Engineer: The starting design is a minibinder against a DUF427 domain-containing protein from Ferroplasma sp.

Target: MVHKIDYEKNGHHITVSPLKGRIKITLDGNTLAESTHALELKEDGYEKVYYIPLKDVKAEVIRSGTRTVCHYKGKASYYSMKLNDRIVKDAIWQYSDPSPEFTVLKDYVSFYTKNIDHVEISEE

Starting binder: QEEKEEFLEAVLDAAEELEEEGSGLVQAEYNDNEDSPGPALVARFNDDGSFNVLIYDDADDLDFFDYDEEEADIVTAKSLEALLAIVREVIENQ

Predicted complex (target, then binder):
């Protein structure tokens, strides 16, 4: 069961909460992910981010050598997508080793907005 | 100080993975000042086992994976130990 996170440190706020309804993420007419168990992350200074259970990802993925370390959320690993006949590099991230406050994100991934045509959210 | 050590450990873990894989990069951001963004860096693994480290004073200057080397201070770290020393200095001087 996923519960809400309401994190604050040094005036920096991050919230994570269940997204109500069904989310569908597409690029070039391909469904990359579709879920009724997504999370919504809001962070000061950034656009809202949707996290999708790894099991609900439909895109074909390839592991990347890219890592990021966020002071607040921890270490993230990246994946590229095979889409039609091209590779979309570093399009997906997963907090493979999240900070303790964000362990709920471990089984979720998110998609870069620059690599998404459409995010559709609907009632079930 | 504990947060700085946790950050350094995470960067070390990521860099060790790059050595094992033989390629890749780590992008890291540290902010301990609520009034301004903190420093950021990109450590890129080289074929010879070294890292090229791009250092930015302001994390807002670092586009997500679209970074401009002309805006960075560039240093080569010849080992993981050297890399960590650079990262520690960067986060301790903010």
């Amino acid at each position: 069961m996923v519960h809400k996170i309401d994190y604050e440190k040094n005036g920096h706020h991050i919230t994570v909460s269940p997204l109500k309804g069904r989310i569908k993420i597409t690029l070039d007419g391909n469904t990359l992910a579709e879920s009724t168990h997504a999370l919504e992350l809001k962070e000061d200074g950034y656009e809202k981010v949707y996290y999708i259970p790894l099991k609900d990802v439909k895109a074909e993925v390839i592991r990347s050598g890219t890592r990021t370390v966020c002071h607040y959320k921890g270490k993230a690993s990246y994946y590229s997508m095979k889409l039609n006949d091209r590779i979309v590099k570093d399009a997906i991230w997963q907090y493979s080793d999240p900070s303790p406050e964000f362990t709920v994100l471990k089984d979720y991934v998110s998609f870069y907005t620059k690599n998404i045509d459409h995010v559709e959210i609907s009632e079930e | 100080q504990e947060e700085k050590e946790e950050f350094l450990e995470a960067v070390l873990d990521a860099a060790e993975e790059l050595e094992e894989e033989g390629s890749g990069l780590v992008q890291a951001e540290y902010n301990d000042n609520e009034d301004s963004p903190g420093p950021a860096l990109v450590a890129r693994f080289n074929d010879d086992g070294s890292f090229n480290v791009l250092i930015y004073d302001d994390a807002d200057d670092l586009d997500f994976f679209d970074y401009d080397e002309e805006e960075a201070d560039i240093v080569t770290a010849k080992s993981l130990e050297a890399l960590l020393a650079i990262v520690r200095e960067v986060i301790e001087n903010q």

How does it sit?

Analyst: Every structure and outcome here is computed, not measured. The binder's first strand pairs with the target's backbone from Gly65 to His71. Its first helix covers target Val69 and offers Glu17 and Glu21 to target Arg67, with Glu17 also reaching Lys75. Binder loop residues Phe64 and Phe65 rest on target Tyr78 and Tyr112.

Engineer: Is Ala28 to Leu, with Phe64 to Met, favourable for the binder?

Analyst: Neutral, by prediction. Leu28, on the strand, presses more fully on target Val69, but binder Ala10 and Val11 lose hold of it. Met64 trades target Tyr112 for Thr66 and Asp90. Packing seems merely redistributed, and the baseline stays.

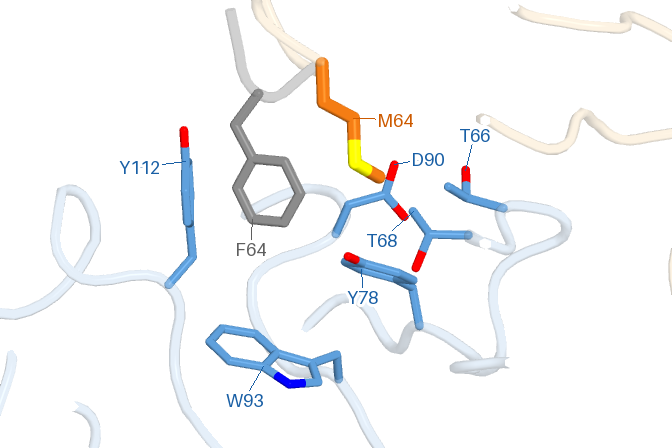
Phe64 to Met near target Thr66, Tyr78, Asp90 and Tyr112, with the old side chain gray, the new orange and target residues blue. The close-ups each come from a single predicted structure, whose polar contacts are dashed; the text goes by what most predictions agree on, which may be fewer bonds.

Engineer: How do Glu3 to Arg and Glu17 to Gln affect the bound state?

Analyst: It is predicted to be greatly destabilised, with no reliable placement. These helix glutamates formed salt bridges, Glu3 with target Lys9 and Glu17 with Arg67 and Lys75. Reversing one charge and neutralising the other plausibly removes that attraction.

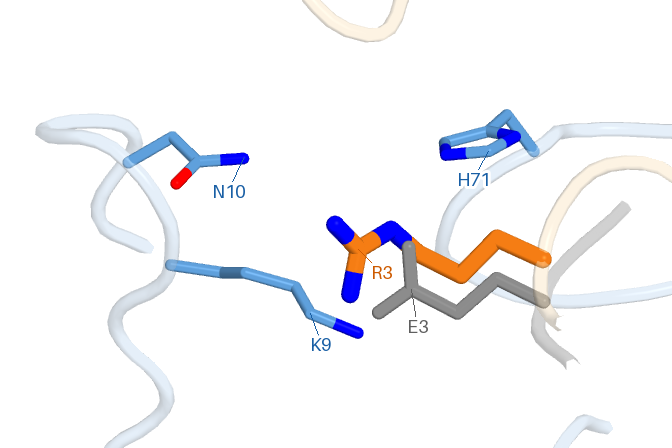
Glu3 to Arg near target Lys9, Asn10 and His71.

Engineer: Would it bind better or worse after Asp13 to Ser and Leu18 to Ile?

Analyst: Better, in the prediction. On the helix, Asp13 sat near the target's similarly charged Asp97, whereas Ser13 hydrogen-bonds to target Lys75. Ile18 settles against target Arg67, which leucine only grazed. Relieved repulsion and closer packing may both help, and this candidate becomes the baseline.

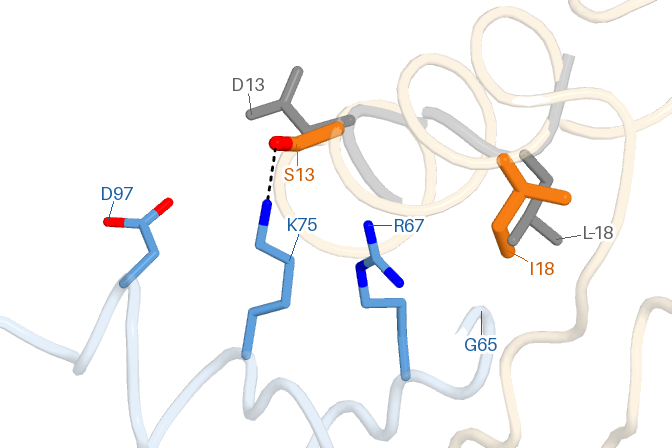
Asp13 to Ser and Leu18 to Ile near target Arg67, Lys75 and Asp97.

Engineer: What do Gly24 to Tyr, Gln27 to Ser and Asn31 to Leu do to affinity?

Analyst: They sharply reduce predicted affinity, leaving the pose uncertain. Gln27 paired with target Arg67 and Val69, while in the flanking loops Gly24 brushed target Gly65 and Asn31 hydrogen-bonded to His71 and Tyr72. Disturbing the strand's middle and both ends may spoil the pairing.

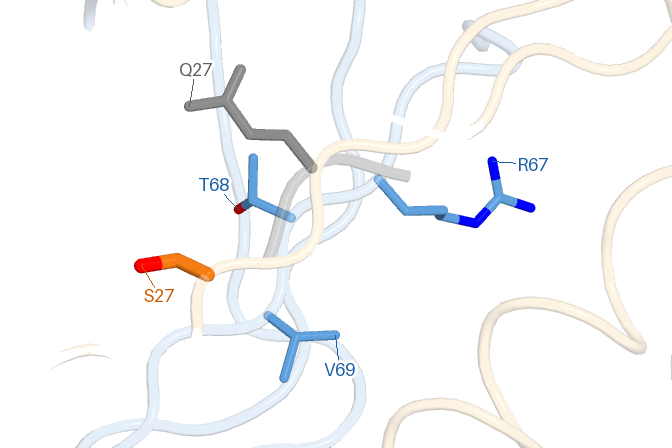
Gln27 to Ser, laid onto the earlier pose, near target Arg67, Thr68 and Val69.

Engineer: What's the verdict on Leu25 to Ile and Gln27 to Lys?

Analyst: Neutral, with modelled binding about unchanged. Both strand residues keep their backbone bonds and add packing, Ile25 on target Thr66 and Lys27 on Thr68, but binder Val26 loses target Arg67. Neither substitution is kept here.

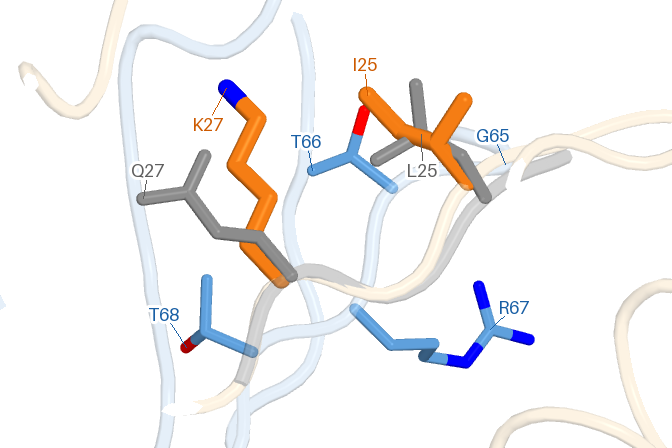
Leu25 to Ile and Gln27 to Lys beside target Gly65 through Thr68.

Engineer: What is the net effect of Val11 to Gln and Tyr30 to Trp?

Analyst: A large predicted loss, without a dependable pose. Helix residue Val11 covered target Val69, and loop residue Tyr30 lay against target His71. A polar amide may suit that nonpolar patch poorly, or tryptophan may be too bulky.

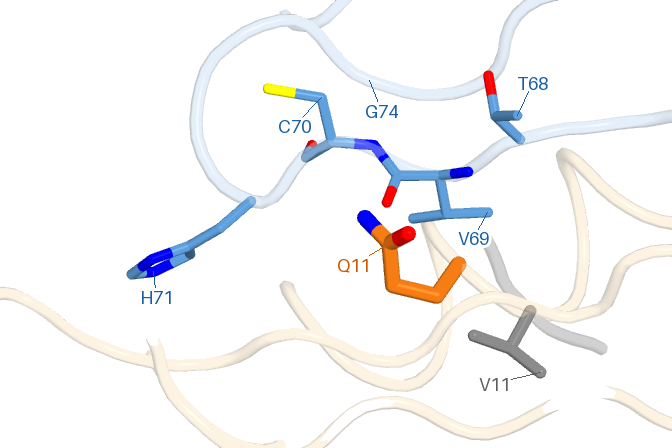
Val11 to Gln, laid onto the earlier pose, near target Val69 and His71.

Engineer: Is Glu17 to Tyr, with Asp32 to Glu, a favourable change?

Analyst: No, it is predicted to be highly unfavourable, and the placement becomes unclear. Tyrosine cannot replace Glu17's salt bridges to target Arg67 and Lys75. That seems the likelier cause, since loop residue Asp32 only skimmed target Asn10 and His71.

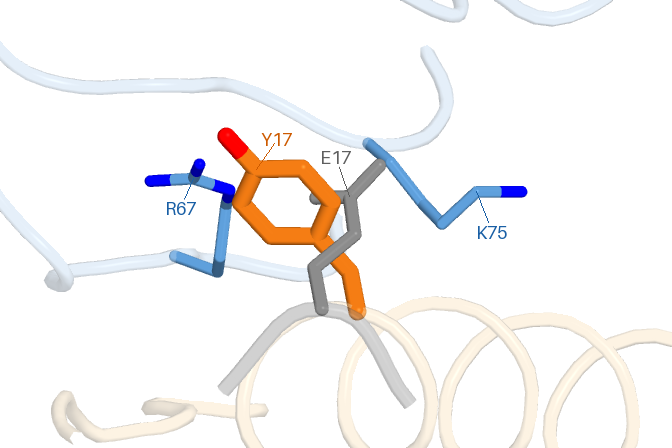
Glu17 to Tyr near target Arg67 and Lys75.

Engineer: What happens to the bound state with Glu17 to Leu and Val26 to His?

Analyst: It is strongly destabilised in the model, with no trustworthy pose. Strand residue Val26 leaned on target Arg67, so both substitutions alter that arginine's surroundings. Amide, aromatic and aliphatic replacements for Glu17 all accompany large losses, suggesting its charge matters, though none comes alone.

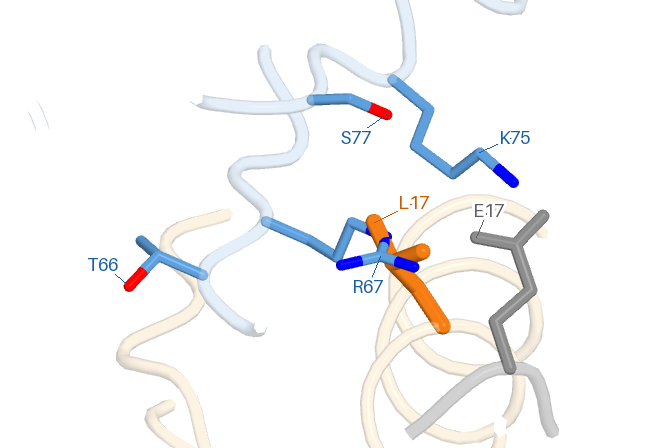
Glu17 to Leu, laid onto the earlier pose, near target Arg67 and Lys75.

Engineer: Better or worse after Ala14 to Asp and Asn31 to Gln?

Analyst: Much worse, by prediction, and no clear pose emerges. Helix residue Ala14 nestled against target Arg67 and Lys75, where aspartate may not fit despite its complementary charge. The longer Gln31 could also upset the loop's bonds to target His71 and Tyr72.

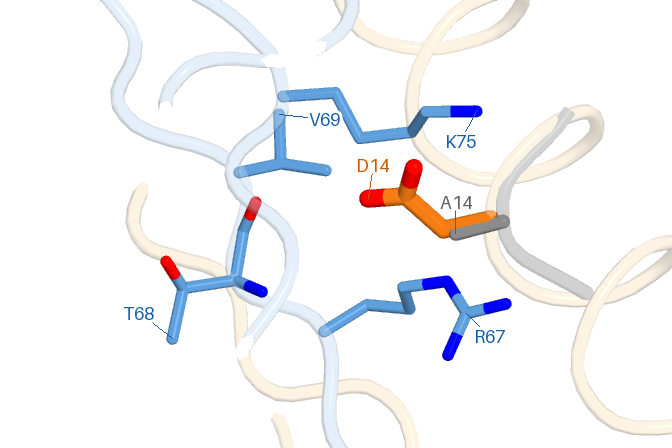
Ala14 to Asp, laid onto the earlier pose, near target Arg67, Val69 and Lys75.

Engineer: What do Val11 to Ala, Gln27 to Gly and Phe65 to Asn do to affinity?

Analyst: Computed affinity falls steeply. Ala11 hardly reaches target Val69. Gly27 keeps its backbone bonds, though glycine generally loosens strands. Asn65 trades broad aromatic packing for a hydrogen bond to target Asp90's backbone. Binder Glu17, Ile18 and Val26 also stop packing against target Arg67, so the damage looks widespread.

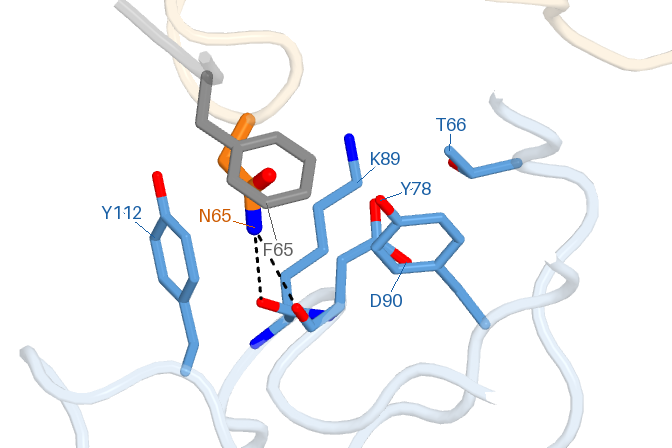
Phe65 to Asn near target Thr66, Tyr78, Asp90 and Tyr112.

Engineer: And the verdict on Gln27 to Leu with Asp58 to Asn?

Analyst: Neutral, with similar binding expected. Leu27 keeps the pairing and adds contact with target Thr68, while loop position 58 has no lasting target contact either way. Binder Glu17 and Phe65 lose some packing, perhaps offsetting the gain.

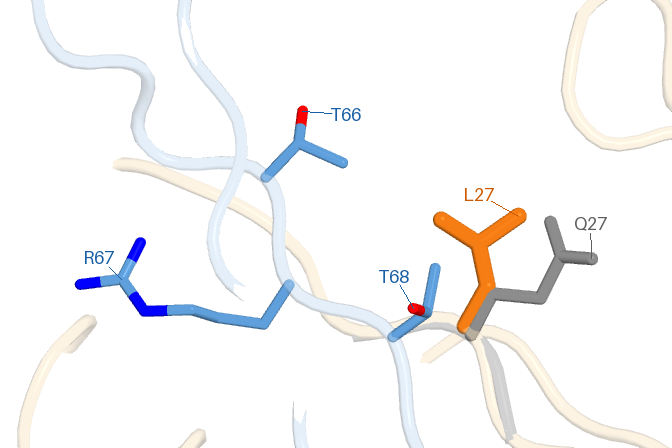
Gln27 to Leu beside target Thr66, Arg67 and Thr68.

Engineer: What is the net effect of Glu19 to Phe and Gln27 to Val?

Analyst: Essentially none is predicted. Helix position 19 makes no consistent target contact, and Val27 retains the bonds to target Arg67 and Val69. Those bonds use the backbone, which may explain why several side chains serve.

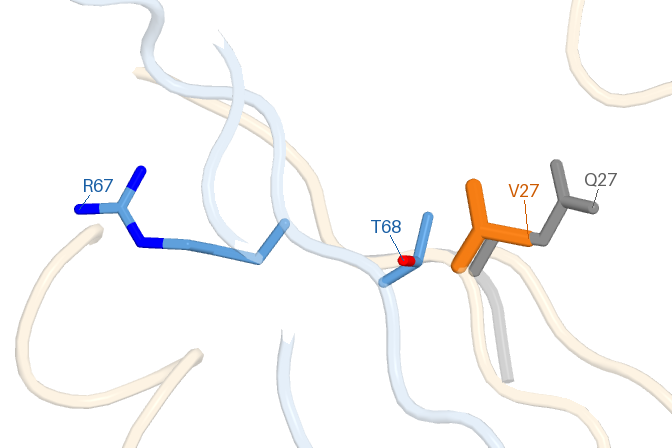
Gln27 to Val beside target Arg67 and Thr68.

Engineer: Is Asn31 to Lys, with Phe65 to Asp, favourable?

Analyst: Neither favourable nor harmful, in the model. Lys31 loses the bonds to target His71 and Tyr72, so those seem dispensable here. Asp65 gives up much of the ring's packing but stays on target Tyr112 and forms a salt bridge with Lys114, possibly compensating. The baseline stays.

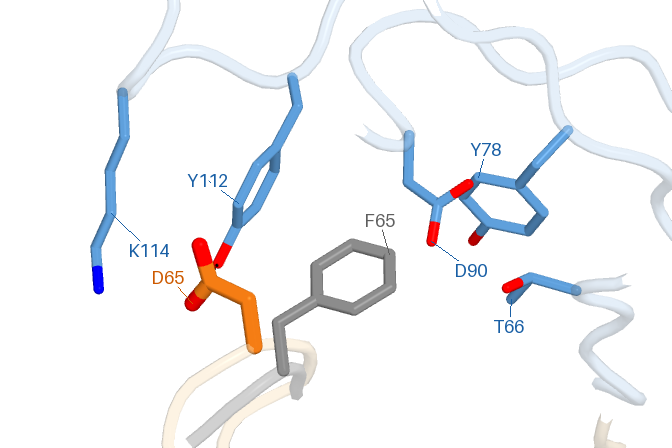
Phe65 to Asp near target Tyr78, Asp90, Tyr112 and Lys114.

Engineer: How do Ala14 to Val and Ser23 to Asn affect the bound state?

Analyst: It is predicted to be destabilised. Val14 still touches target Arg67 and Lys75, but binder Glu17 loses its Lys75 salt bridge and Ala10 slips off target Val69. Extra bulk may displace the helix. Loop residue Asn23 also loses serine's faint contact with target Gly65.

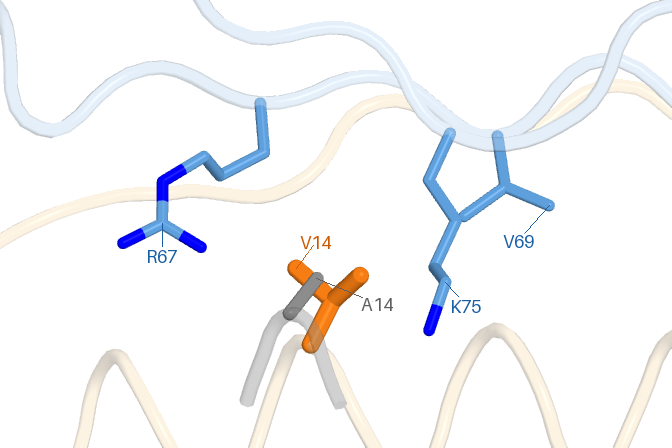
Ala14 to Val near target Arg67, Val69 and Lys75.

Engineer: Would it bind better or worse after Glu6 to Arg and Leu25 to Ile?

Analyst: Better, as computed, and both enter the baseline. Helix position 6 had no stable partner, but Arg6 forms a salt bridge with target Glu101. Ile25 again packs against target Thr66. Its earlier candidate was neutral, which hints at the arginine without isolating it.

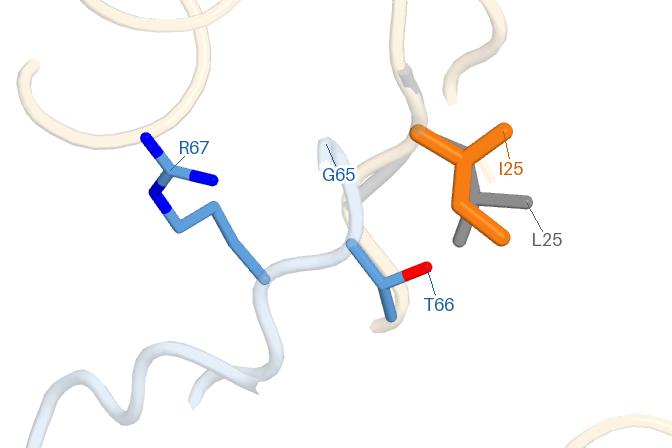
Leu25 to Ile beside target Gly65, Thr66 and Arg67.

Engineer: What do Gln27 to Lys, Glu29 to Gln and Asp32 to Ala do to affinity?

Analyst: They raise predicted affinity, and all are kept. Lys27 adds packing on target Thr68, and strand residue Gln29 preserves the backbone bonds to target Val69 and His71. Ala32 gains a backbone hydrogen bond to target Tyr72, while binder Phe7 reaches target His71. Shedding negative charge may help, but the credit cannot be divided.

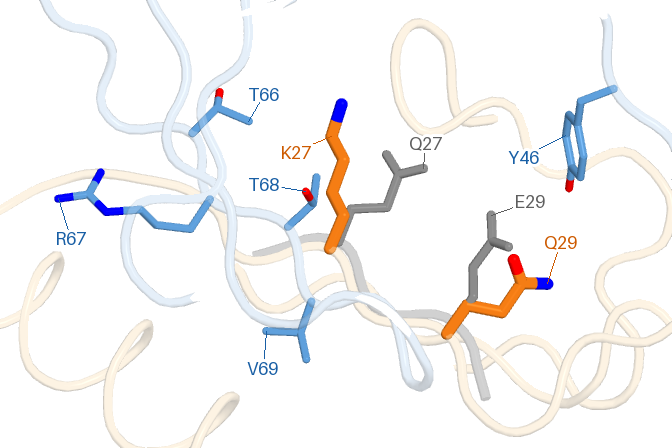
Gln27 to Lys and Glu29 to Gln near target Tyr46, Arg67, Thr68 and Val69.

Engineer: Which design is best overall, and what does this target want?

Analyst: That last candidate, predicted to bind far better than the start, with a confidently modelled interface.

Final binder: QEEKERFLEAVLSAAEEIEEEGSGIVKAQYNANEDSPGPALVARFNDDGSFNVLIYDDADDLDFFDYDEEEADIVTAKSLEALLAIVREVIENQ

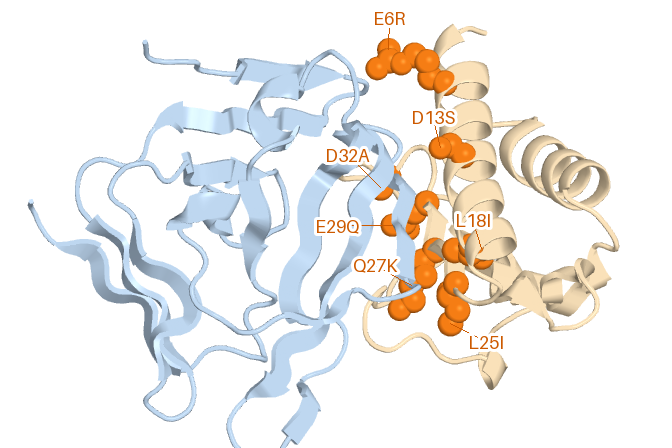
The final complex, with the target pale blue, the binder pale orange and side chains that differ from the start as orange spheres.

Analyst: The predictions favour a binder strand paired with target Gly65 to His71 through positions 25, 27 and 29, with lysine, leucine or valine tolerated at 27. On the helix, they favour acidic Glu17 and Glu21 by target Arg67, small Ala14, and nonpolar Phe7, Ala10 and Val11 over target Val69. The improved designs add Ser13 for target Lys75, Ile18 for Arg67, Arg6 for Glu101 and Ala32 for Tyr72. Binder position 65 accepts phenylalanine or an aspartate reaching target Lys114.

Although every candidate combines substitutions, the predictions argue against removing Glu17's charge, enlarging Ala14, shrinking Val11 or making it polar, and placing glycine or serine at 27.